# Side-chain swaps in a minibinder for a bacterial isomerase

The target is 5-carboxymethyl-2-hydroxymuconate isomerase from Zoogloeaceae: MPHLRIEYSTNIAGRFDPALLVQVTADVLVASGVFSPPDAIKVRLIPVEHFRVGSGADHGFIHAGLALLSGRDGDTRQSLTVALVDAIAPLVGPGPQVVQITSEARDMDRDTYSKRVLPGA

The starting design is a 75-residue minibinder: SREEEKRAATKKAKKLMRQVKKLKKERAKLDEKDPKAKAILKEIHRLYVAIVVTVYLAGKKFVPNKKGGEIVDND

Computed backbone of the complex, before any changes:
Amino acid sequence: MPHLRIEYSTNIAGRFDPALLVQVTADVLVASGVFSPPDAIKVRLIPVEHFRVGSGADHGFIHAGLALLSGRDGDTRQSLTVALVDAIAPLVGPGPQVVQITSEARDMDRDTYSKRVLPGA
Amino acid sequence: SREEEKRAATKKAKKLMRQVKKLKKERAKLDEKDPKAKAILKEIHRLYVAIVVTVYLAGKKFVPNKKGGEIVDND
């Protein structure tokens, strides 16, 4: 059900471990208890080559966009976005760029969301 | 040493897990719409972030369960 899209500016790609970022953010969402079943959580990284952050070349960003089915209240959605920002920040190692880390939660329309599960071999 | 770092991370995470357990019990006594219950939920989520990050940076992982969770080796 939830889809986490983590967009990042490629000028900071060397400041974090991509696999760790995916694993930690996924496990934070699982631990929140908001989603069931937990294996429905999908996380992906999206490198962004063409970007501008504020006024300067010494800036980068990481944005965690959480799409979830409608029906959770604003306190719940805010708690998740705060949790994602707080989980990402310590995973980013040192470097010359100022890195802005943000998260937003957006509702998906339940009437137009479709899913099928194919069992593995 | 790396082994000392893993043990320190596990000890820290277990302390945080005990805090989560206590907060869950306190929250269960309150109406869900009570501002205090909402504040406790936010603190519970903040503590889970700290637990997950702490163990992952030390090469372990956190696996949720009905008792709150388990910390296992990731390497």
């Amino acid at each position: 059900m939830p889809h986490l899209r983590i967009e990042y500016s490629t000028n900071i790609a060397g400041r974090f471990d991509p696999a760790l970022l995916v694993q930690v953010t996924a496990d934070v969402l699982v631990a929140s208890g908001v989603f069931s079943p937990p294996d429905a959580i999908k996380v992906r990284l999206i490198p962004v080559e063409h970007f501008r952050v504020g006024s300067g070349a010494d800036h980068g960003f990481i944005h965690a966009g959480l799409a979830l089915l409608s029906g959770r209240d604003g306190d719940t959605r805010q708690s998740l976005t705060v949790a994602l920002v707080d989980a990402i920040a310590p995973l980013v190692g040192p470097g010359p760029q100022v890195v802005q880390i943000t998260s937003e939660a957006r509702d998906m329309d339940r009437d137009t969301y479709s899913k099928r599960v194919l069992p593995g071999a | 040493s790396r082994e000392e770092e893993k043990r320190a991370a596990t000890k820290k995470a277990k302390k945080l897990m005990r805090q989560v357990k206590k907060l869950k019990k306190e929250r269960a006594k309150l109406d869900e719409k009570d501002p205090k219950a909402k504040a406790i939920l936010k603190e519970i989520h903040r503590l889970y972030v700290a637990i997950v990050v702490t163990v992952y940076l030390a090469g372990k992982k956190f696996v949720p369960n009905k008792k709150g969770g388990e910390i296992v080796d990731n390497d």

The site is mostly helical, formed by target residues from Leu20 to Val34 and from Asp75 to Leu91. The binder lays its second helix across these stretches, with a strand and loop alongside. All structures and outcomes here are computed predictions, and none comes from an experiment. Each variant is made from the current lead, the best design so far, and compared with it.

## The middle and end of the binding helix

Binder His45 hydrogen-bonds to target Ser79 and the backbone of Ser32, while binder Val52 rests on target Val24 and Val28. Does H45S+V52E bind less well than the start?

Yes, it is predicted to bind far less well, and the binder cannot be placed reliably. A charge against two valines is a plausible cause, but the swap at 45 may also contribute.

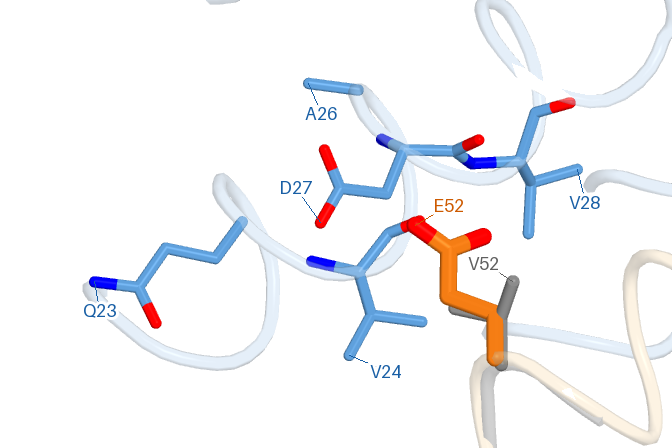
V52E, laid onto the earlier design's pose, with the old side chain gray, the new one orange, and target Gln23, Val24, Ala26, Asp27 and Val28 blue. In every panel, a dashed line is a polar contact in that particular model; the description keeps to bonds found in a majority of the models.

Binder Leu57 leans against target Leu91. Should we worry that L57E might spoil binding?

Yes, predicted binding worsens sharply, with no dependable pose. Glutamate probably gives up favorable contact with water here and gains little from a leucine neighbor.

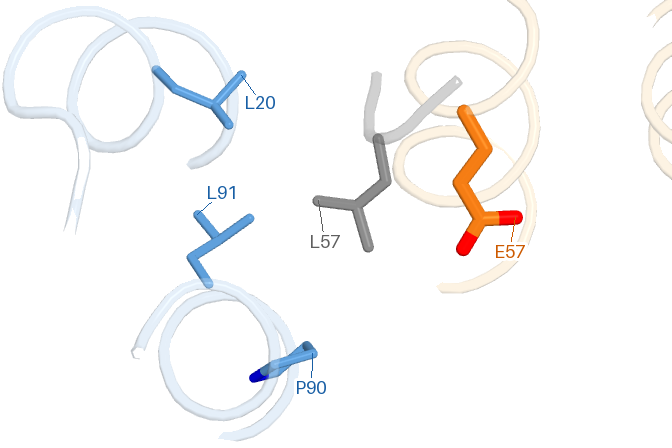
L57E near target Leu20, Pro90 and Leu91.

Where does V52Y, which replaces the binder valine lying on target Val24 and Val28, stand against the current lead?

It falls far behind in predicted binding. The pose is too uncertain to yield contacts, but the ring is probably too large for this space.

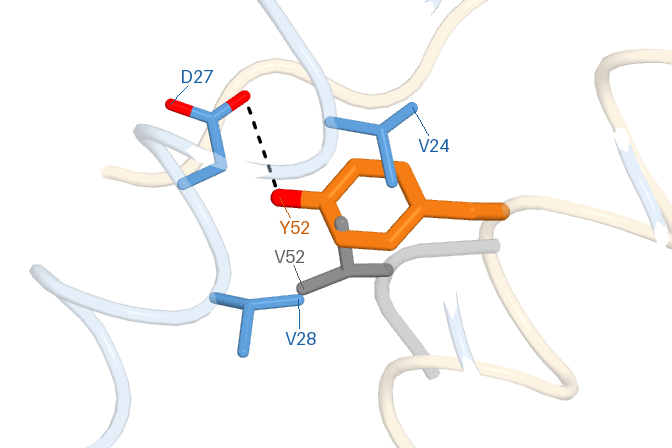
V52Y beside target Val24, Asp27 and Val28.

Binder Tyr56 covers target Leu20, Gln23, Val24 and Asp27, hydrogen-bonding to the last. What is the expected effect of Y56S?

It is expected to enhance binding, and the swap is kept. Ser56 hydrogen-bonds to target Gln23, while target Asp27 gains contact with binder Val52 and a salt bridge to binder Lys61. Removing the ring may let these neighbors settle closer.

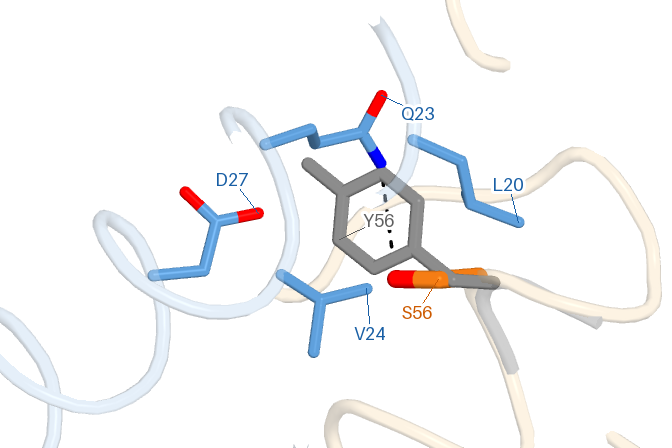
Y56S with target Leu20, Gln23, Val24 and Asp27.

Binder Arg46 has no steady partner, and binder Val53 sits against target Ala87 and Pro90. Is R46I+V53M better, worse or the same?

It is predicted to be much worse, with no trustworthy placement on the target. Methionine may be too long for the valine's spot, though its effect cannot be separated from the loss of arginine.

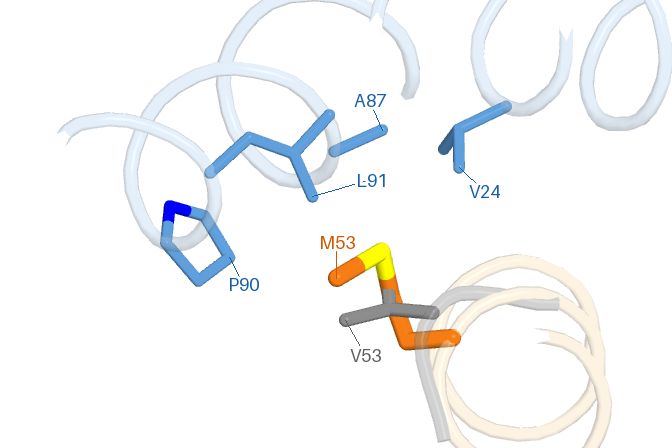
V53M among target Val24, Ala87, Pro90 and Leu91.

## The neighboring strand

Lys60, on the binder's strand, only grazes target Gln23. What does K60L do to the strength of the complex?

It strengthens the modelled complex and joins the current lead. Leu60 makes a backbone hydrogen bond to target Gln23. That bond needs no particular side chain, so leucine may help indirectly by changing how the strand sits.

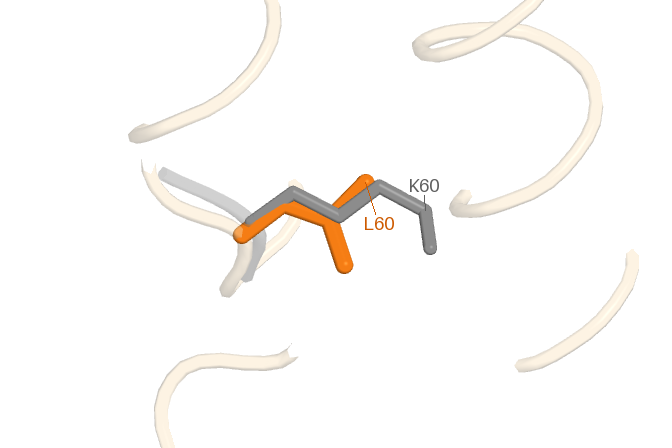
K60L, with no target residue close enough to be drawn.

## The central face of the helix

Binder His45 hydrogen-bonds to target Ser79 and the backbone of Ser32. Does H45F bind less well than the current lead?

No, it is predicted to bind far better, and it is carried forward. Phe45 nestles against target Ser32, Ser79 and Leu80. Burying a larger nonpolar ring seems to outweigh the lost hydrogen bonds, so a site lined with serines need not call for a polar partner.

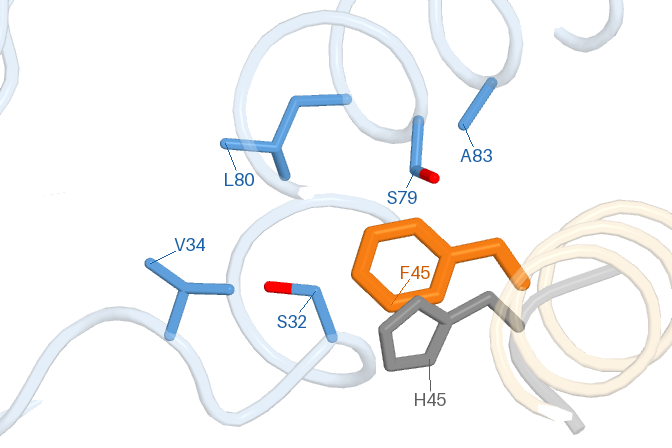
H45F among target Ser32, Val34, Ser79, Leu80 and Ala83.

Binder Val49 touches target Val28, Ala83, Asp86 and Ala87. Is there reason to fear for binding with V49F?

Yes, binding is predicted to drop steeply. Phe49 keeps target Val28 and Ala83 and reaches Ser32, but loses Asp86 and Ala87. The ring probably cannot fit where valine sits.

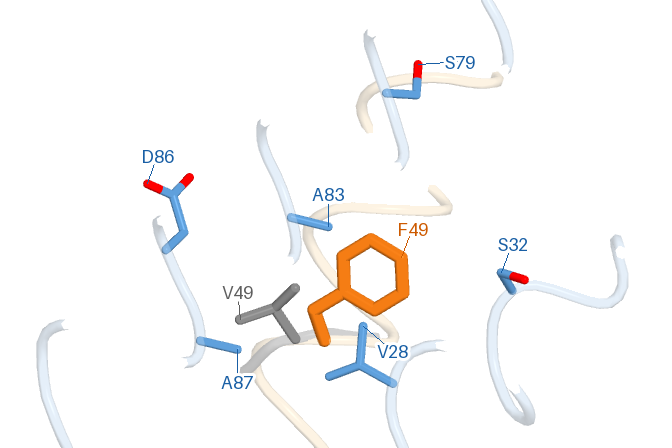
V49F with target Val28, Ser32, Ser79, Ala83, Asp86 and Ala87.

Binder Val53 meets target Ala87 and Pro90. Where does V53Y stand relative to the current lead?

The prediction puts it behind. Tyr53 trades target Ala87 for Leu91 and keeps Pro90. Binder Leu41 and Phe45 pick up target Ser79 and Ala83 respectively, but binder Glu32 comes near the like-charged target Asp73. The extra bulk may shift the binder into a less favorable position.

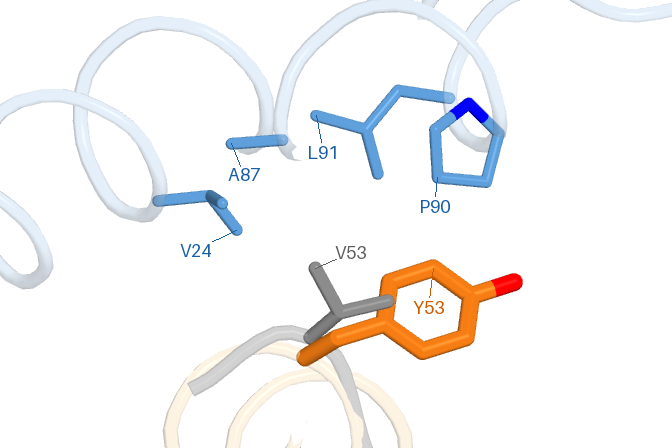
V53Y beside target Val24, Ala87, Pro90 and Leu91.

Binder Tyr48 lies on target Ala31, and binder Lys61 forms a salt bridge with target Asp27. What effect should we expect from Y48Q+K61N?

The pair is expected to diminish binding. Gln48 stays on target Ala31 and hydrogen-bonds to its backbone. Asn61 bonds to target Gln23, which loses its bond to binder Asn74. The missing salt bridge is a likely cost, but neither swap is tested alone.

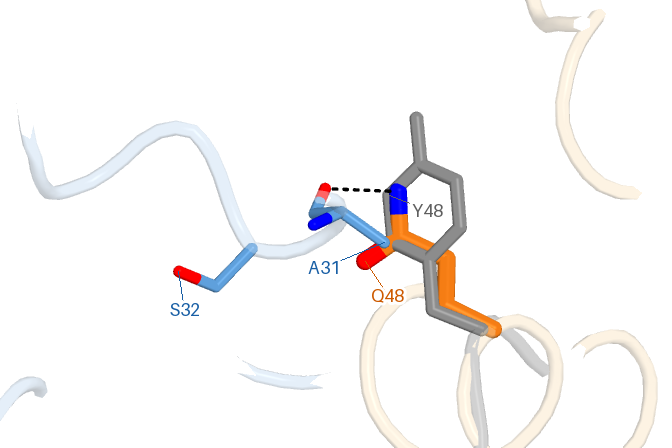
Y48Q next to target Ala31 and Ser32.

Binder Tyr48 contacts target Ala31, while binder Val49 contacts target Val28, Ala83, Asp86 and Ala87. Does Y48L+V49A come out better, worse or the same?

Its predicted binding is better, and both swaps are kept. Leu48 retains target Ala31, and Ala49 touches only Ala83. Binder Leu41, Phe45 and Arg46 gain target Asp75, Val34 and Val82 respectively, while binder Ser56 loses its bond to target Gln23. Together, the smaller side chains may let the earlier turns of the helix move closer.

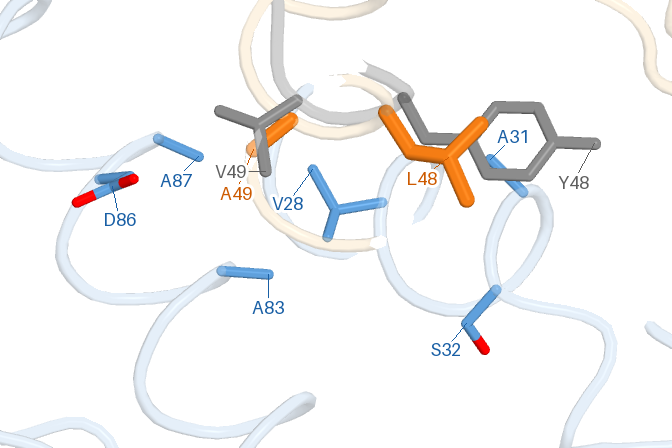
Y48L+V49A with target Val28, Ala31, Ser32, Ala83, Asp86 and Ala87.

## Along the helix and out to the tail

Binder Ser56 now only brushes target Leu20, Gln23, Val24 and Asp27. How does S56N change the strength of the complex?

Nothing notable is predicted, so serine stays. Asn56 hydrogen-bonds to target Gln23 and Asp27 and touches Val24, but binder Asn74 loses its bond to target Gln23. The gains and the loss may cancel.

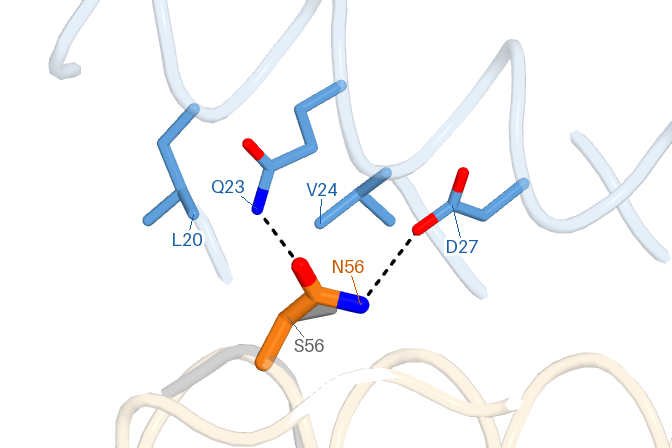
S56N near target Leu20, Gln23, Val24 and Asp27.

Binder Leu41 rests against target Asp75, and binder Lys42 against target Gln78. Does L41Q+K42Q bind less well than the current lead?

No, it is predicted to bind about as well, and the lead is unchanged. Gln41 hydrogen-bonds to target Thr76, and Gln42 skims target Ser79 and Val82. This polar edge seems to accept alternative contacts.

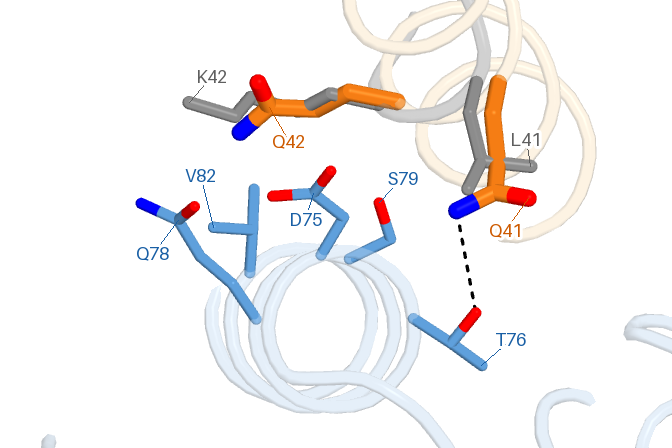
L41Q+K42Q with target Asp75, Thr76, Gln78, Ser79 and Val82.

Binder Phe45 sits among target Ser32, Val34, Ser79 and Leu80. Should F45T worry us?

Yes, binding is predicted to worsen. Thr45 reaches only target Ser79. Binder Lys42 gains a salt bridge to target Asp75 and a hydrogen bond to Gln78, while binder Leu41 leaves Asp75. These polar gains apparently cannot replace the ring's packing.

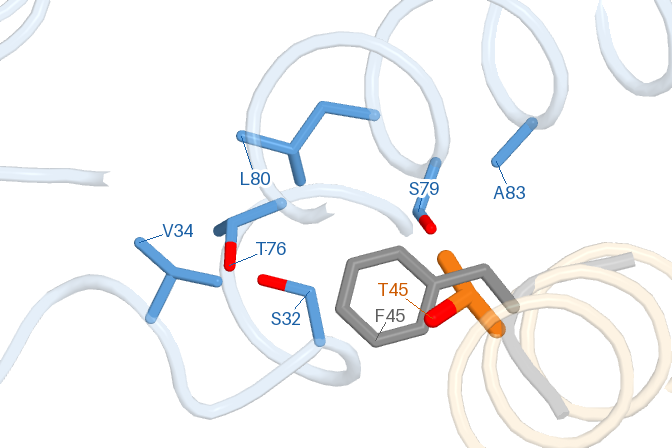
F45T among target Ser32, Val34, Thr76, Ser79, Leu80 and Ala83.

Binder Val52 fits against target Val24, Asp27 and Val28. Where does V52L rank beside the current lead?

It trails in predicted binding. Leu52 loses target Val24, and the salt bridge from binder Lys61 to target Asp27 breaks. Binder Ala49 and Leu57 gain target Ala87 and Leu91 respectively, while binder Leu41 leaves target Asp75. Even a modest change in size and branching seems to reseat the helix.

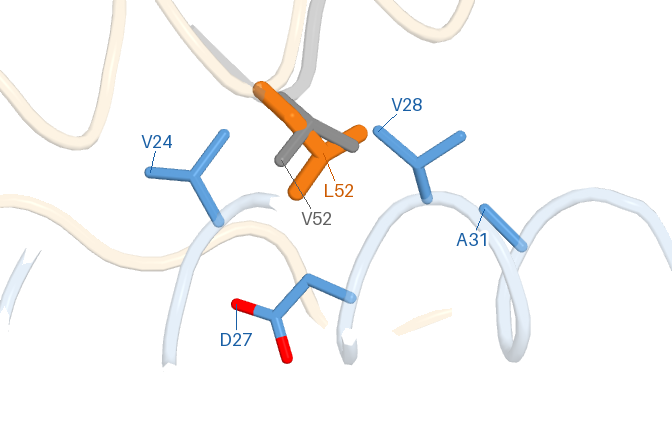
V52L beside target Val24, Asp27, Val28 and Ala31.

Binder Leu60 now makes only glancing contact with target Gln23, to which Asn74 in the binder's tail hydrogen-bonds. What is L60F+N74F expected to do?

It is expected to weaken binding. Phe60 remains on the fringe of target Gln23, and Phe74 finds no steady partner. The lost hydrogen bond may matter, though either swap could be responsible.

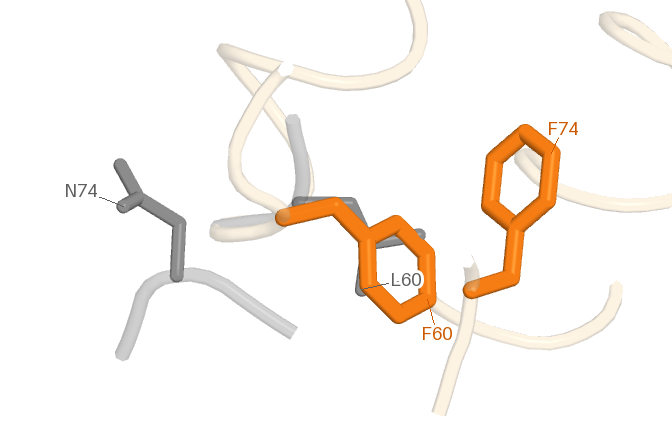
L60F+N74F, with the old binder laid onto the new pose and no target residue close enough to be drawn.

Binder Lys42 lies along target Gln78. Is K42R better, worse or the same for binding?

It is predicted to be about the same, so lysine stays. Arg42 keeps target Gln78, adds a hydrogen bond to it and reaches Val82. Competition from water may limit what such additions are worth.

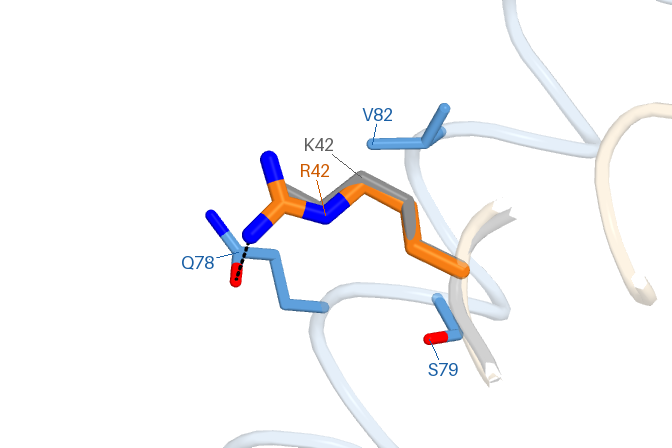
K42R near target Gln78, Ser79 and Val82.

## The whole interface

The best design carries H45F+Y48L+V49A+Y56S+K60L. It is predicted to bind far better than the start, and its interface is modelled with confidence.

Its sequence is: SREEEKRAATKKAKKLMRQVKKLKKERAKLDEKDPKAKAILKEIFRLLAAIVVTVSLAGLKFVPNKKGGEIVDND

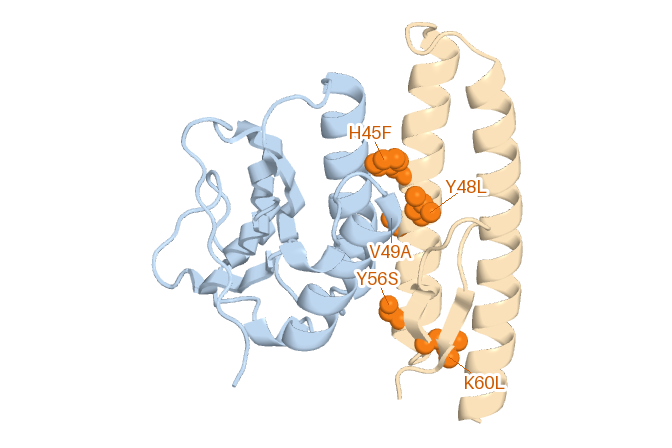
The final complex, with the target pale blue, the binder pale orange and side chains that differ from the start as orange spheres.

The predictions favor a binder helix with a large nonpolar anchor followed by compact side chains. Phenylalanine at 45 fills the space among target Ser32, Val34, Ser79 and Leu80. Leucine at 48 and alanine at 49, favored as a pair, meet target Ala31 and Ala83. Valine suits both 52, against target Val24, Asp27 and Val28, and 53, against target Ala87 and Pro90.

Around this core, they favor a small polar residue at 56 and leucine at 57 and 60. Binder Lys61 and Asn74 appear worth keeping for target Asp27 and Gln23, though that evidence comes from paired swaps. Binder Lys38 and Arg46 form salt bridges with target Asp75 and Asp86, while 41 and 42 tolerate the polar alternatives tried.

The predictions argue against added bulk at binder positions 49, 52 and 53, a small side chain at 45, and negative charge at 57 and probably 52.